# Designing a minibinder for an outer membrane beta-barrel protein

The target is an outer membrane protein beta-barrel domain-containing protein.

Target sequence: MTKRIFIITSLLFASIFTVQAQEISEHAIGLRLSESNGFWAEASYQARLSSNTRAELDLGVQGRNSFNAVKLTGIYQWVFNIDGGLNWYVGPGIGGGLVDYDNNLDNRDDIETFGFVTGDVGIEFNFDFPLLISLDFRPEIYFDDYTNDDIIFNLGLSARYKF

Starting binder sequence: DIEERIANLEQSLGPLKSLQEIVQKAYEDYMKEMEEDGEDEKDIKKVAIVYISVQASLSIIQLVIEKALEKLLKELEEEEQ

Backbone model:
């Protein structure tokens, strides 16, 4: 029922290919600070895949009173130049992680896994020095094996060193 | 080169408009499936909010592109005088 929408969304992104060349660094590493059902601090890495595509890998942690969580997110991105160092990008992603409810409520010691698919829409600025600043929005759709079908929005701000 | 920068901006608008159309079609198809399956109105509303948020994000990017294009067209006009 809803799984077809995830597949269709991914296939539809493939139809927006362009030959527009972009200045994508071979590598970038930094921090992504994001909000989605709580604050996440993420280590973020990007690698150029082609002249206009890029992969991003984010490892995030979240600490709350009743649980701690870790997640890993992979995003495939098409990058488009706006003007100069200003680009926008879009792409599909997948992720998953662990939630640990062991925060001293005396009877919770379960680690649960979760998985999600996501889209990513962002804008970024490449400075004249090796700094990349980004702002992106991710609708995340979680699988219902261990959680209800939830749609969670993630808004992230990133700073990365390009090399 | 102002003309090259204008061409790059115009090339960005095509994929953006195509993406907006694709997102709209995906939403319309998904809403038809939800209505046929008799989904709860609460879930239908959640999907509508996702759609609106995605389109708003794309519209913001479109505004940035259009403002940059407007600026470059002004610069080109002044250069030709």
């Amino acid at each position: 029922m809803t799984k077809r929408i995830f597949i269709i969304t991914s296939l539809l992104f493939a139809s927006i290919f362009t030959v527009q060349a972009q200045e994508i660094s071979e590598h970038a590493i930094g921090l992504r600070l994001s909000e989605s059902n709580g604050f996440w601090a993420e280590a973020s890495y990007q690698a150029r895949l082609s002249s206009n595509t890029r992969a991003e890998l984010d490892l995030g942690v979240q600490g709350r009173n009743s649980f701690n969580a870790v997640k890993l997110t992979g995003i495939y991105q098409w990058v488009f130049n706006i003007d100069g160092g200003l680009n926008w990008y879009v792409g599909p992603g997948i992720g998953g992680g662990l939630v640990d409810y062991d925060n001293n409520l005396d009877n919770r010691d379960d680690i649960e896994t979760f998985g999600f698919v996501t889209g990513d829409v962002g804008i970024e600025f490449n400075f004249d020095f090796p700094l990349l600043i980004s702002l992106d929005f991710r609708p995340e759709i979680y699988f219902d094996d261990y959680t209800n079908d939830d749609i969670i929005f993630n808004l992230g701000l990133s700073a990365r060193y390009k090399f | 080169d102002i003309e090259e920068r204008i061409a790059n901006l115009e090339q960005s608008l095509g994929p953006l408009k195509s993406l907006q159309e694709i997102v709209q079609k995906a939403y319309e198809d998904y809403m038809k499936e939800m209505e046929e399956d008799g989904e709860d109105e609460k879930d239908i509303k959640k999907v509508a909010i996702v759609y609106i948020s995605v389109q708003a994000s794309l519209s913001i990017i479109q505004l940035v592109i259009e403002k940059a294009l407007e600026k470059l067209l002004k610069e080109l006009e002044e250069e030709e005088q």

None of these binders has been made or tested in a laboratory, so every structure and binding effect is a prediction.

## 1. Position 12

What happens when the binder's first helix takes S to N at position 12? The modelled interface improves. Serine hydrogen-bonds to the backbone of target N81; asparagine keeps that bond and adds one to target W88, probably because its amide reaches farther. Nearby, binder N8 gains hydrogen bonds to target N81 and the backbone of target I82. This candidate becomes the parent, the design on which further mutations are made.

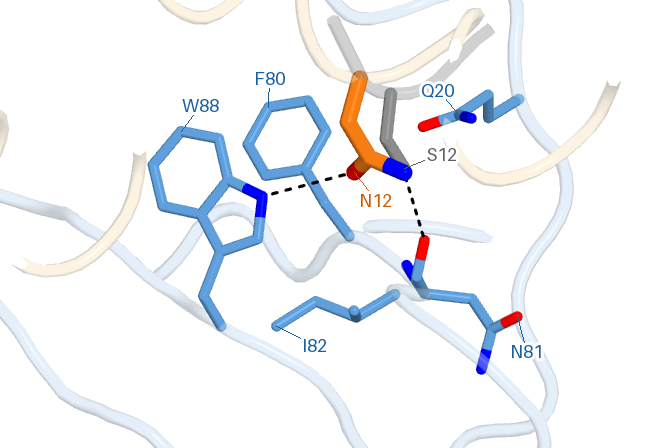
S to N at position 12, with the old side chain gray, the new one orange, and target Q20, F80, N81, I82 and W88 blue. In every panel, a dashed line is a polar contact in that particular model; the description keeps to bonds found in a majority of the models.

## 2. Positions 5 and 18

How does the same helix respond to R to K at position 5 with S to M at position 18? Predicted binding is far weaker, and the parent stays. In the parent, R5 forms a salt bridge with target D83, while S18 grazes target I16. Although lysine keeps the positive charge, the candidate cannot be placed reliably on the target, so neither mutation can be singled out.

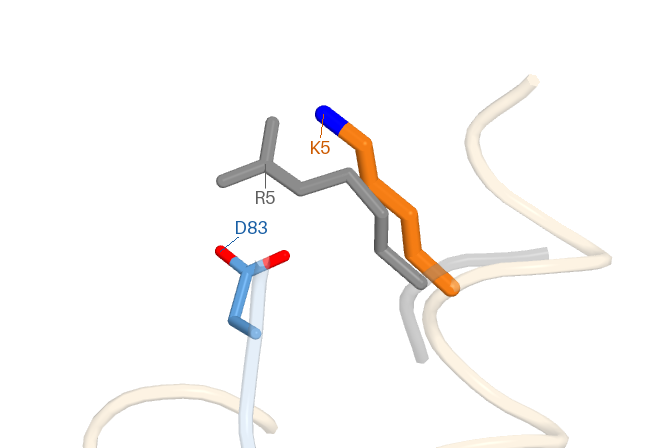
R to K at position 5, with target D83.

## 3. Positions 29 and 46

What about D to N at position 29 in the first helix and K to Y at position 46 in the second? The modelled interface deteriorates, and both are dropped. Position 29 has no stable contact either way. Binder K46 brushes target D150 and I151, whereas tyrosine finds no lasting partner. Elsewhere, binder D43 now lies near target D150, and binder S53 loses its packing against target F153. Removing a positive charge as like charges approach may be part of the cost.

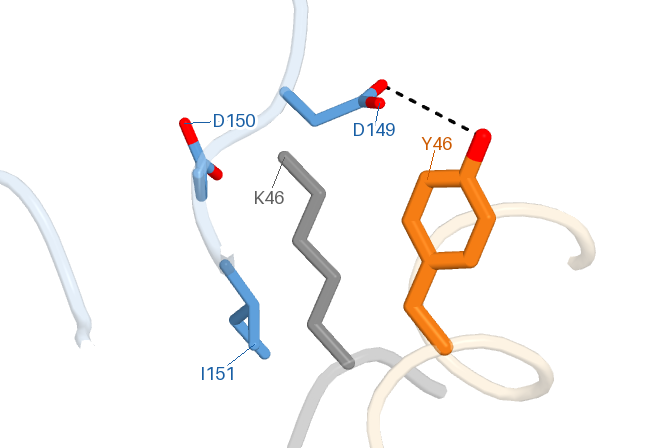
K to Y at position 46, with target D149, D150 and I151.

## 4. Positions 12 and 46

What would you expect from N to R at position 12 and K to R at position 46? Predicted binding is much weaker, with no trustworthy arrangement of the complex, so the parent stands. Its N12 hydrogen-bonds to target W88 and the N81 backbone, and its K46 lightly touches target D150 and I151. Arginine may be too long for the site asparagine fills, though either mutation could be responsible.

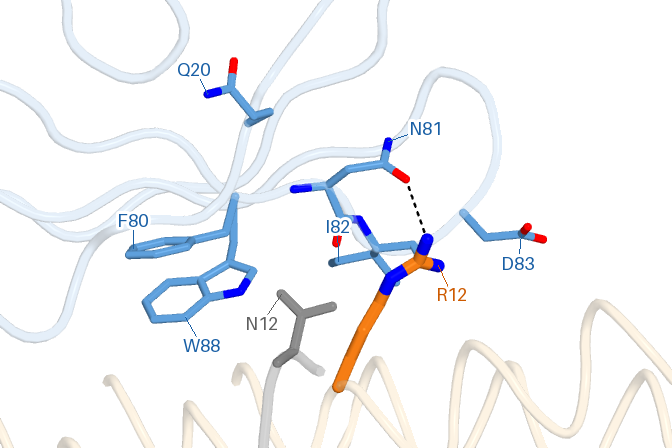
N to R at position 12, with target residues including N81, D83 and W88.

## 5. Positions 61 and 64

Does it matter if the second helix takes I to V at position 61 and V to I at position 64? The modelled interface is about the same. Before and after, position 61 rests against target W88 and position 64 against target I123. Both side chains remain branched and hydrophobic, which seems sufficient for this paired exchange. The parent is retained.

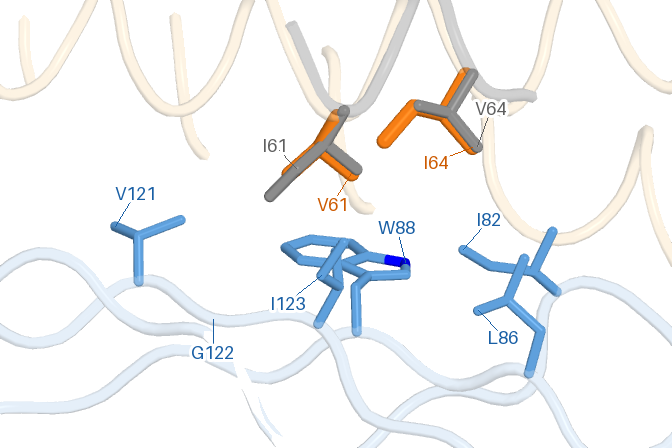
I to V at position 61 and V to I at position 64, with target residues including W88, V121 and I123.

## 6. Positions 49 and 61

And if that helix takes I to T at position 49 and I to L at position 61? The modelled interface deteriorates sharply, and the candidate is set aside. The parent's I49 lies against target F153, and its I61 against target W88. Polar threonine may suit an aromatic neighbour poorly, and leucine branches differently from isoleucine, but the candidate's placement is too uncertain to check either idea.

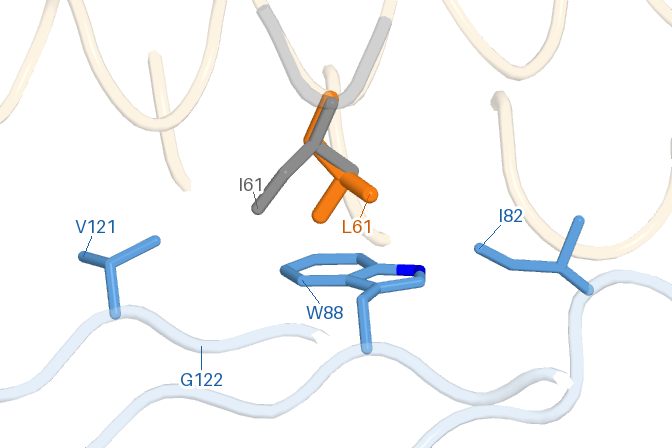
I to L at position 61, with the candidate overlaid on the parent's pose beside target I82, W88, V121 and G122.

## 7. Positions 15 and 22

Back on the first helix, what follows from P to A at position 15 and I to F at position 22? Predicted binding is far stronger, making this the new parent. Proline contacts target F17 and F80, while alanine keeps only F80. Phenylalanine meets target T9, L12 and F13, as isoleucine does, and the hydrogen bond from binder N8 to target N81 shifts to that residue's backbone. Alanine may make a more regular helix, and the aromatic ring may cover its patch more fully, but the gain belongs to the pair.

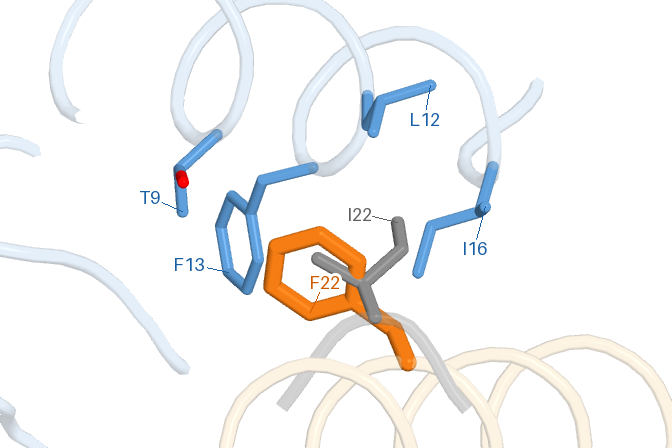
I to F at position 22, with target T9, L12, F13 and I16.

## 8. Position 5

What does R to L at position 5 do on its own? It makes predicted binding far weaker. Leucine cannot replace the salt bridge to target D83 and settles against nothing else, while binder N8 loses its hydrogen bond to the backbone of target I82. The charge pair appears to anchor this end of the helix, so R5 stays.

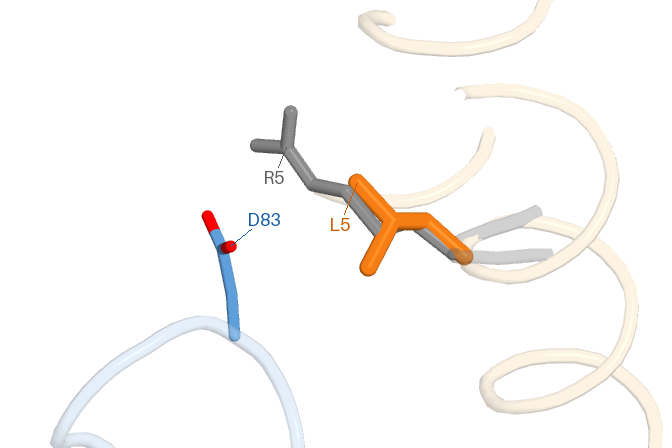
R to L at position 5, with target D83.

## 9. Position 16

How does L to V at position 16 fare? Predicted binding is essentially unchanged. Valine is shorter than leucine but still lies against target W88, suggesting that this hydrophobic contact allows some variation in size. The parent keeps L16.

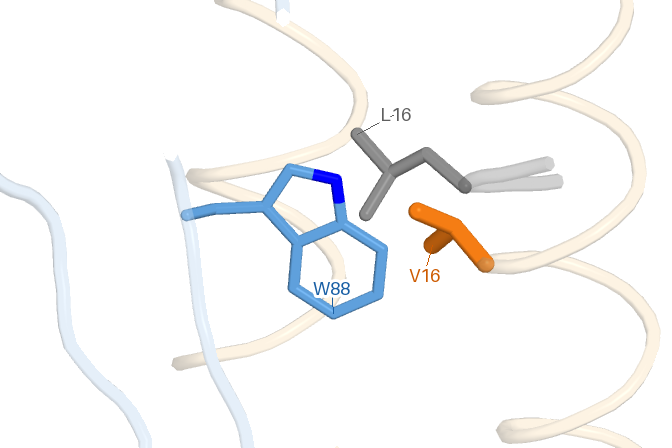
L to V at position 16, with target W88.

## 10. Positions 22 and 50

Where do F to I at position 22 and V to I at position 50 lead? The modelled interface deteriorates, and neither is kept. Position 22 still contacts target T9, L12 and F13, while position 50 keeps target I151 and trades F153 for I141. The result fits a preference for the larger ring at position 22, although the shift at position 50 could also explain it.

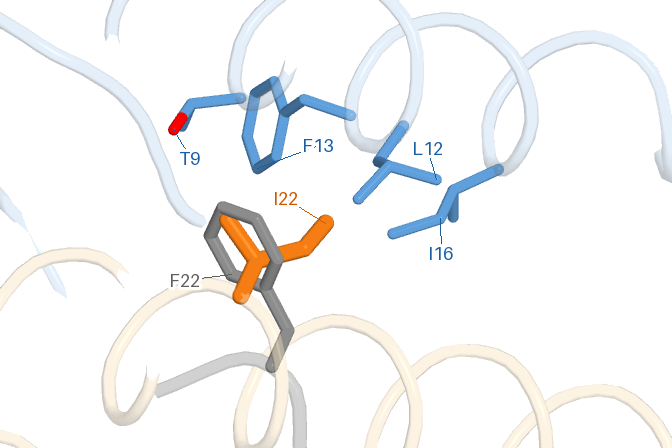
F to I at position 22, with target T9, L12, F13 and I16.

## 11. Position 58

What is the effect of L to E at position 58, midway along the second helix? Predicted binding is weaker. Leucine sits against target V121, whereas glutamate holds no stable contact. A carboxylate is costly to strip of water and gets no compensation from valine, which probably explains the loss. L58 remains in the parent.

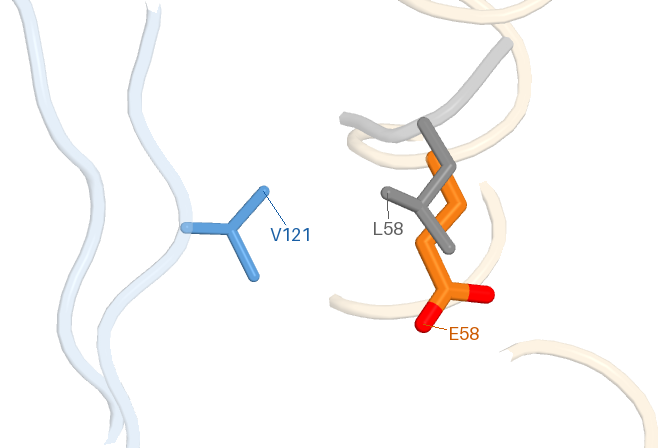
L to E at position 58, with target V121.

## 12. Positions 22 and 46

What comes of F to V at position 22 with K to R at position 46? Weaker predicted binding leaves the parent in place. Valine loses phenylalanine's contacts with target T9, L12 and F13, presumably for lack of reach. In this parent, K46 hydrogen-bonds to the backbone of target D149 and forms a salt bridge with target D150; arginine, despite its matching charge, only skims target D150 and I151. Either loss could matter.

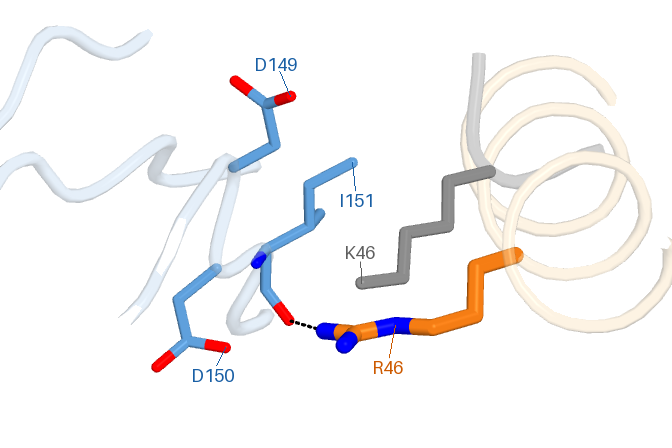
K to R at position 46, with target D149, D150 and I151.

## 13. Position 18

What if the first helix takes S to G at position 18? The modelled interface holds about level, and the parent keeps serine. Packing against target I16 fades to a glancing touch, while binder N8 and E33 gain hydrogen bonds to target Q20 and T2, respectively. These changes may offset each other, or each may count for little.

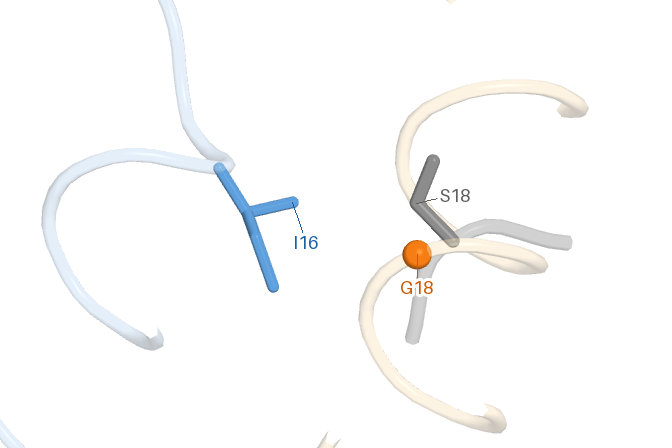
S to G at position 18, with target I16.

## 14. Positions 14 and 72

How about G to E at position 14 in the first helix and L to V at position 72 in the second? The modelled interface improves, and both pass into the new parent. Position 14 has no lasting target contact before or after, and position 72 goes from none to a faint touch on target D83. The contacts do not explain the gain. Glutamate favors a helix more than glycine does, but that contribution is not isolated here.

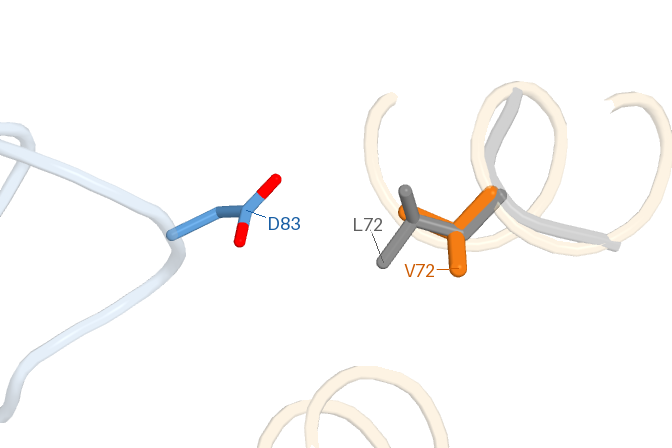
L to V at position 72, with the earlier binder overlaid on the candidate's pose beside target D83.

## 15. Position 25

Does K to N at position 25, in the first helix, make a difference? Predicted binding stays about the same. Neither lysine nor asparagine engages the target consistently, so this charge seems to matter little to the interface. The mutation is not carried forward.

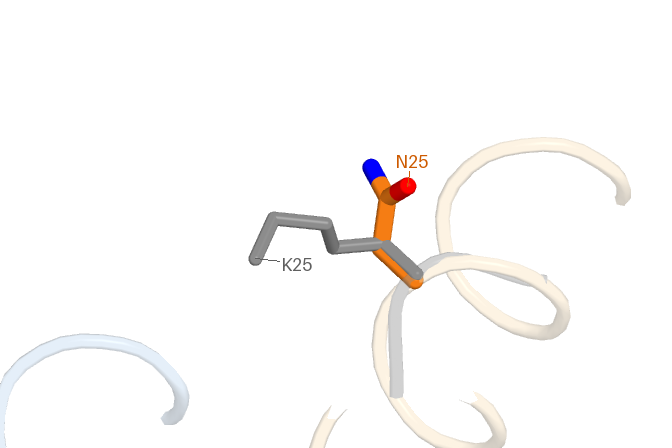
K to N at position 25, with the earlier binder overlaid on the candidate's pose and no target residue near enough to draw.

## 16. Positions 46 and 57

What happens with K to I at position 46 and S to L at position 57, both in the second helix? The modelled interface deteriorates greatly, and the parent is retained. Isoleucine loses lysine's hydrogen bond to the backbone of target D149 and its packing against target I151. Leucine contacts target V121 and F137 just as serine does, but binder S53 loses target F153. The missing lysine, extra bulk at position 57, or both may disturb how the helix sits.

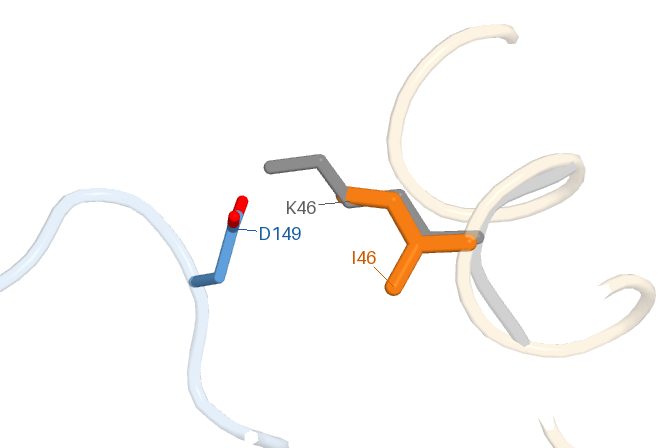
K to I at position 46, with the earlier binder overlaid on the candidate's pose beside target D149.

## What this target wants from a binder

The best design is candidate 14, whose predicted binding is far stronger than that of the starting binder. It carries S to N at position 12, G to E at position 14, P to A at position 15, I to F at position 22 and L to V at position 72.

Final binder sequence: DIEERIANLEQNLEALKSLQEFVQKAYEDYMKEMEEDGEDEKDIKKVAIVYISVQASLSIIQLVIEKALEKVLKELEEEEQ

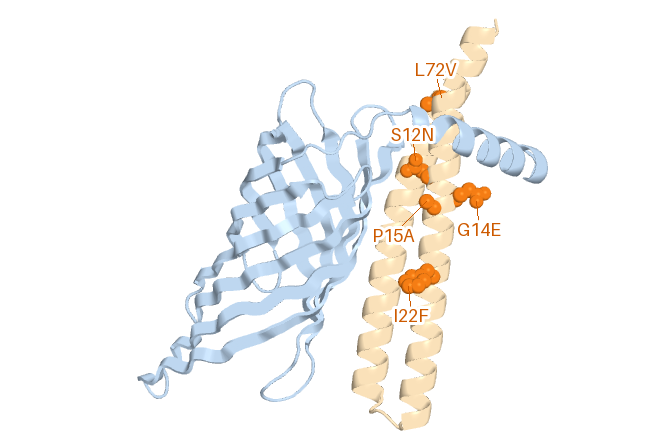
The whole final complex, with the target pale blue, the binder pale orange and the side chains that differ from the start as orange spheres.

The predictions favor a broad hydrophobic face with polar anchors. On the binder's first helix, they favor arginine at position 5 for target D83 and asparagine at position 12 for target W88 and the N81 backbone, with binder N8 bonding to the neighbouring backbone. Binder L9, A15, L16 and L19 cover target I82, F80, W88 and V90. Alanine at position 15 and phenylalanine at position 22 are favored together, although binder F22 is not among the final model's steady contacts. Binder E14 and V72 likewise help as a pair.

On the second helix, the modelled interface rests on nonpolar side chains: binder I49 and V50 against target F153, I141 and I151, and binder L58, I61, V64 and I65 against target V121, W88, I123 and I82. The binder's small S53 and S57 fit against target F137, and its K46 reaches the backbone of target D149.

The predictions tolerate modest hydrophobic exchanges at position 16 and at positions 61 and 64 together. They argue against removing binder R5 or putting an acidic side chain at position 58. Every candidate that replaces binder N12, F22, K46 or I49 also has weaker predicted binding, though each carries another mutation that may share the blame.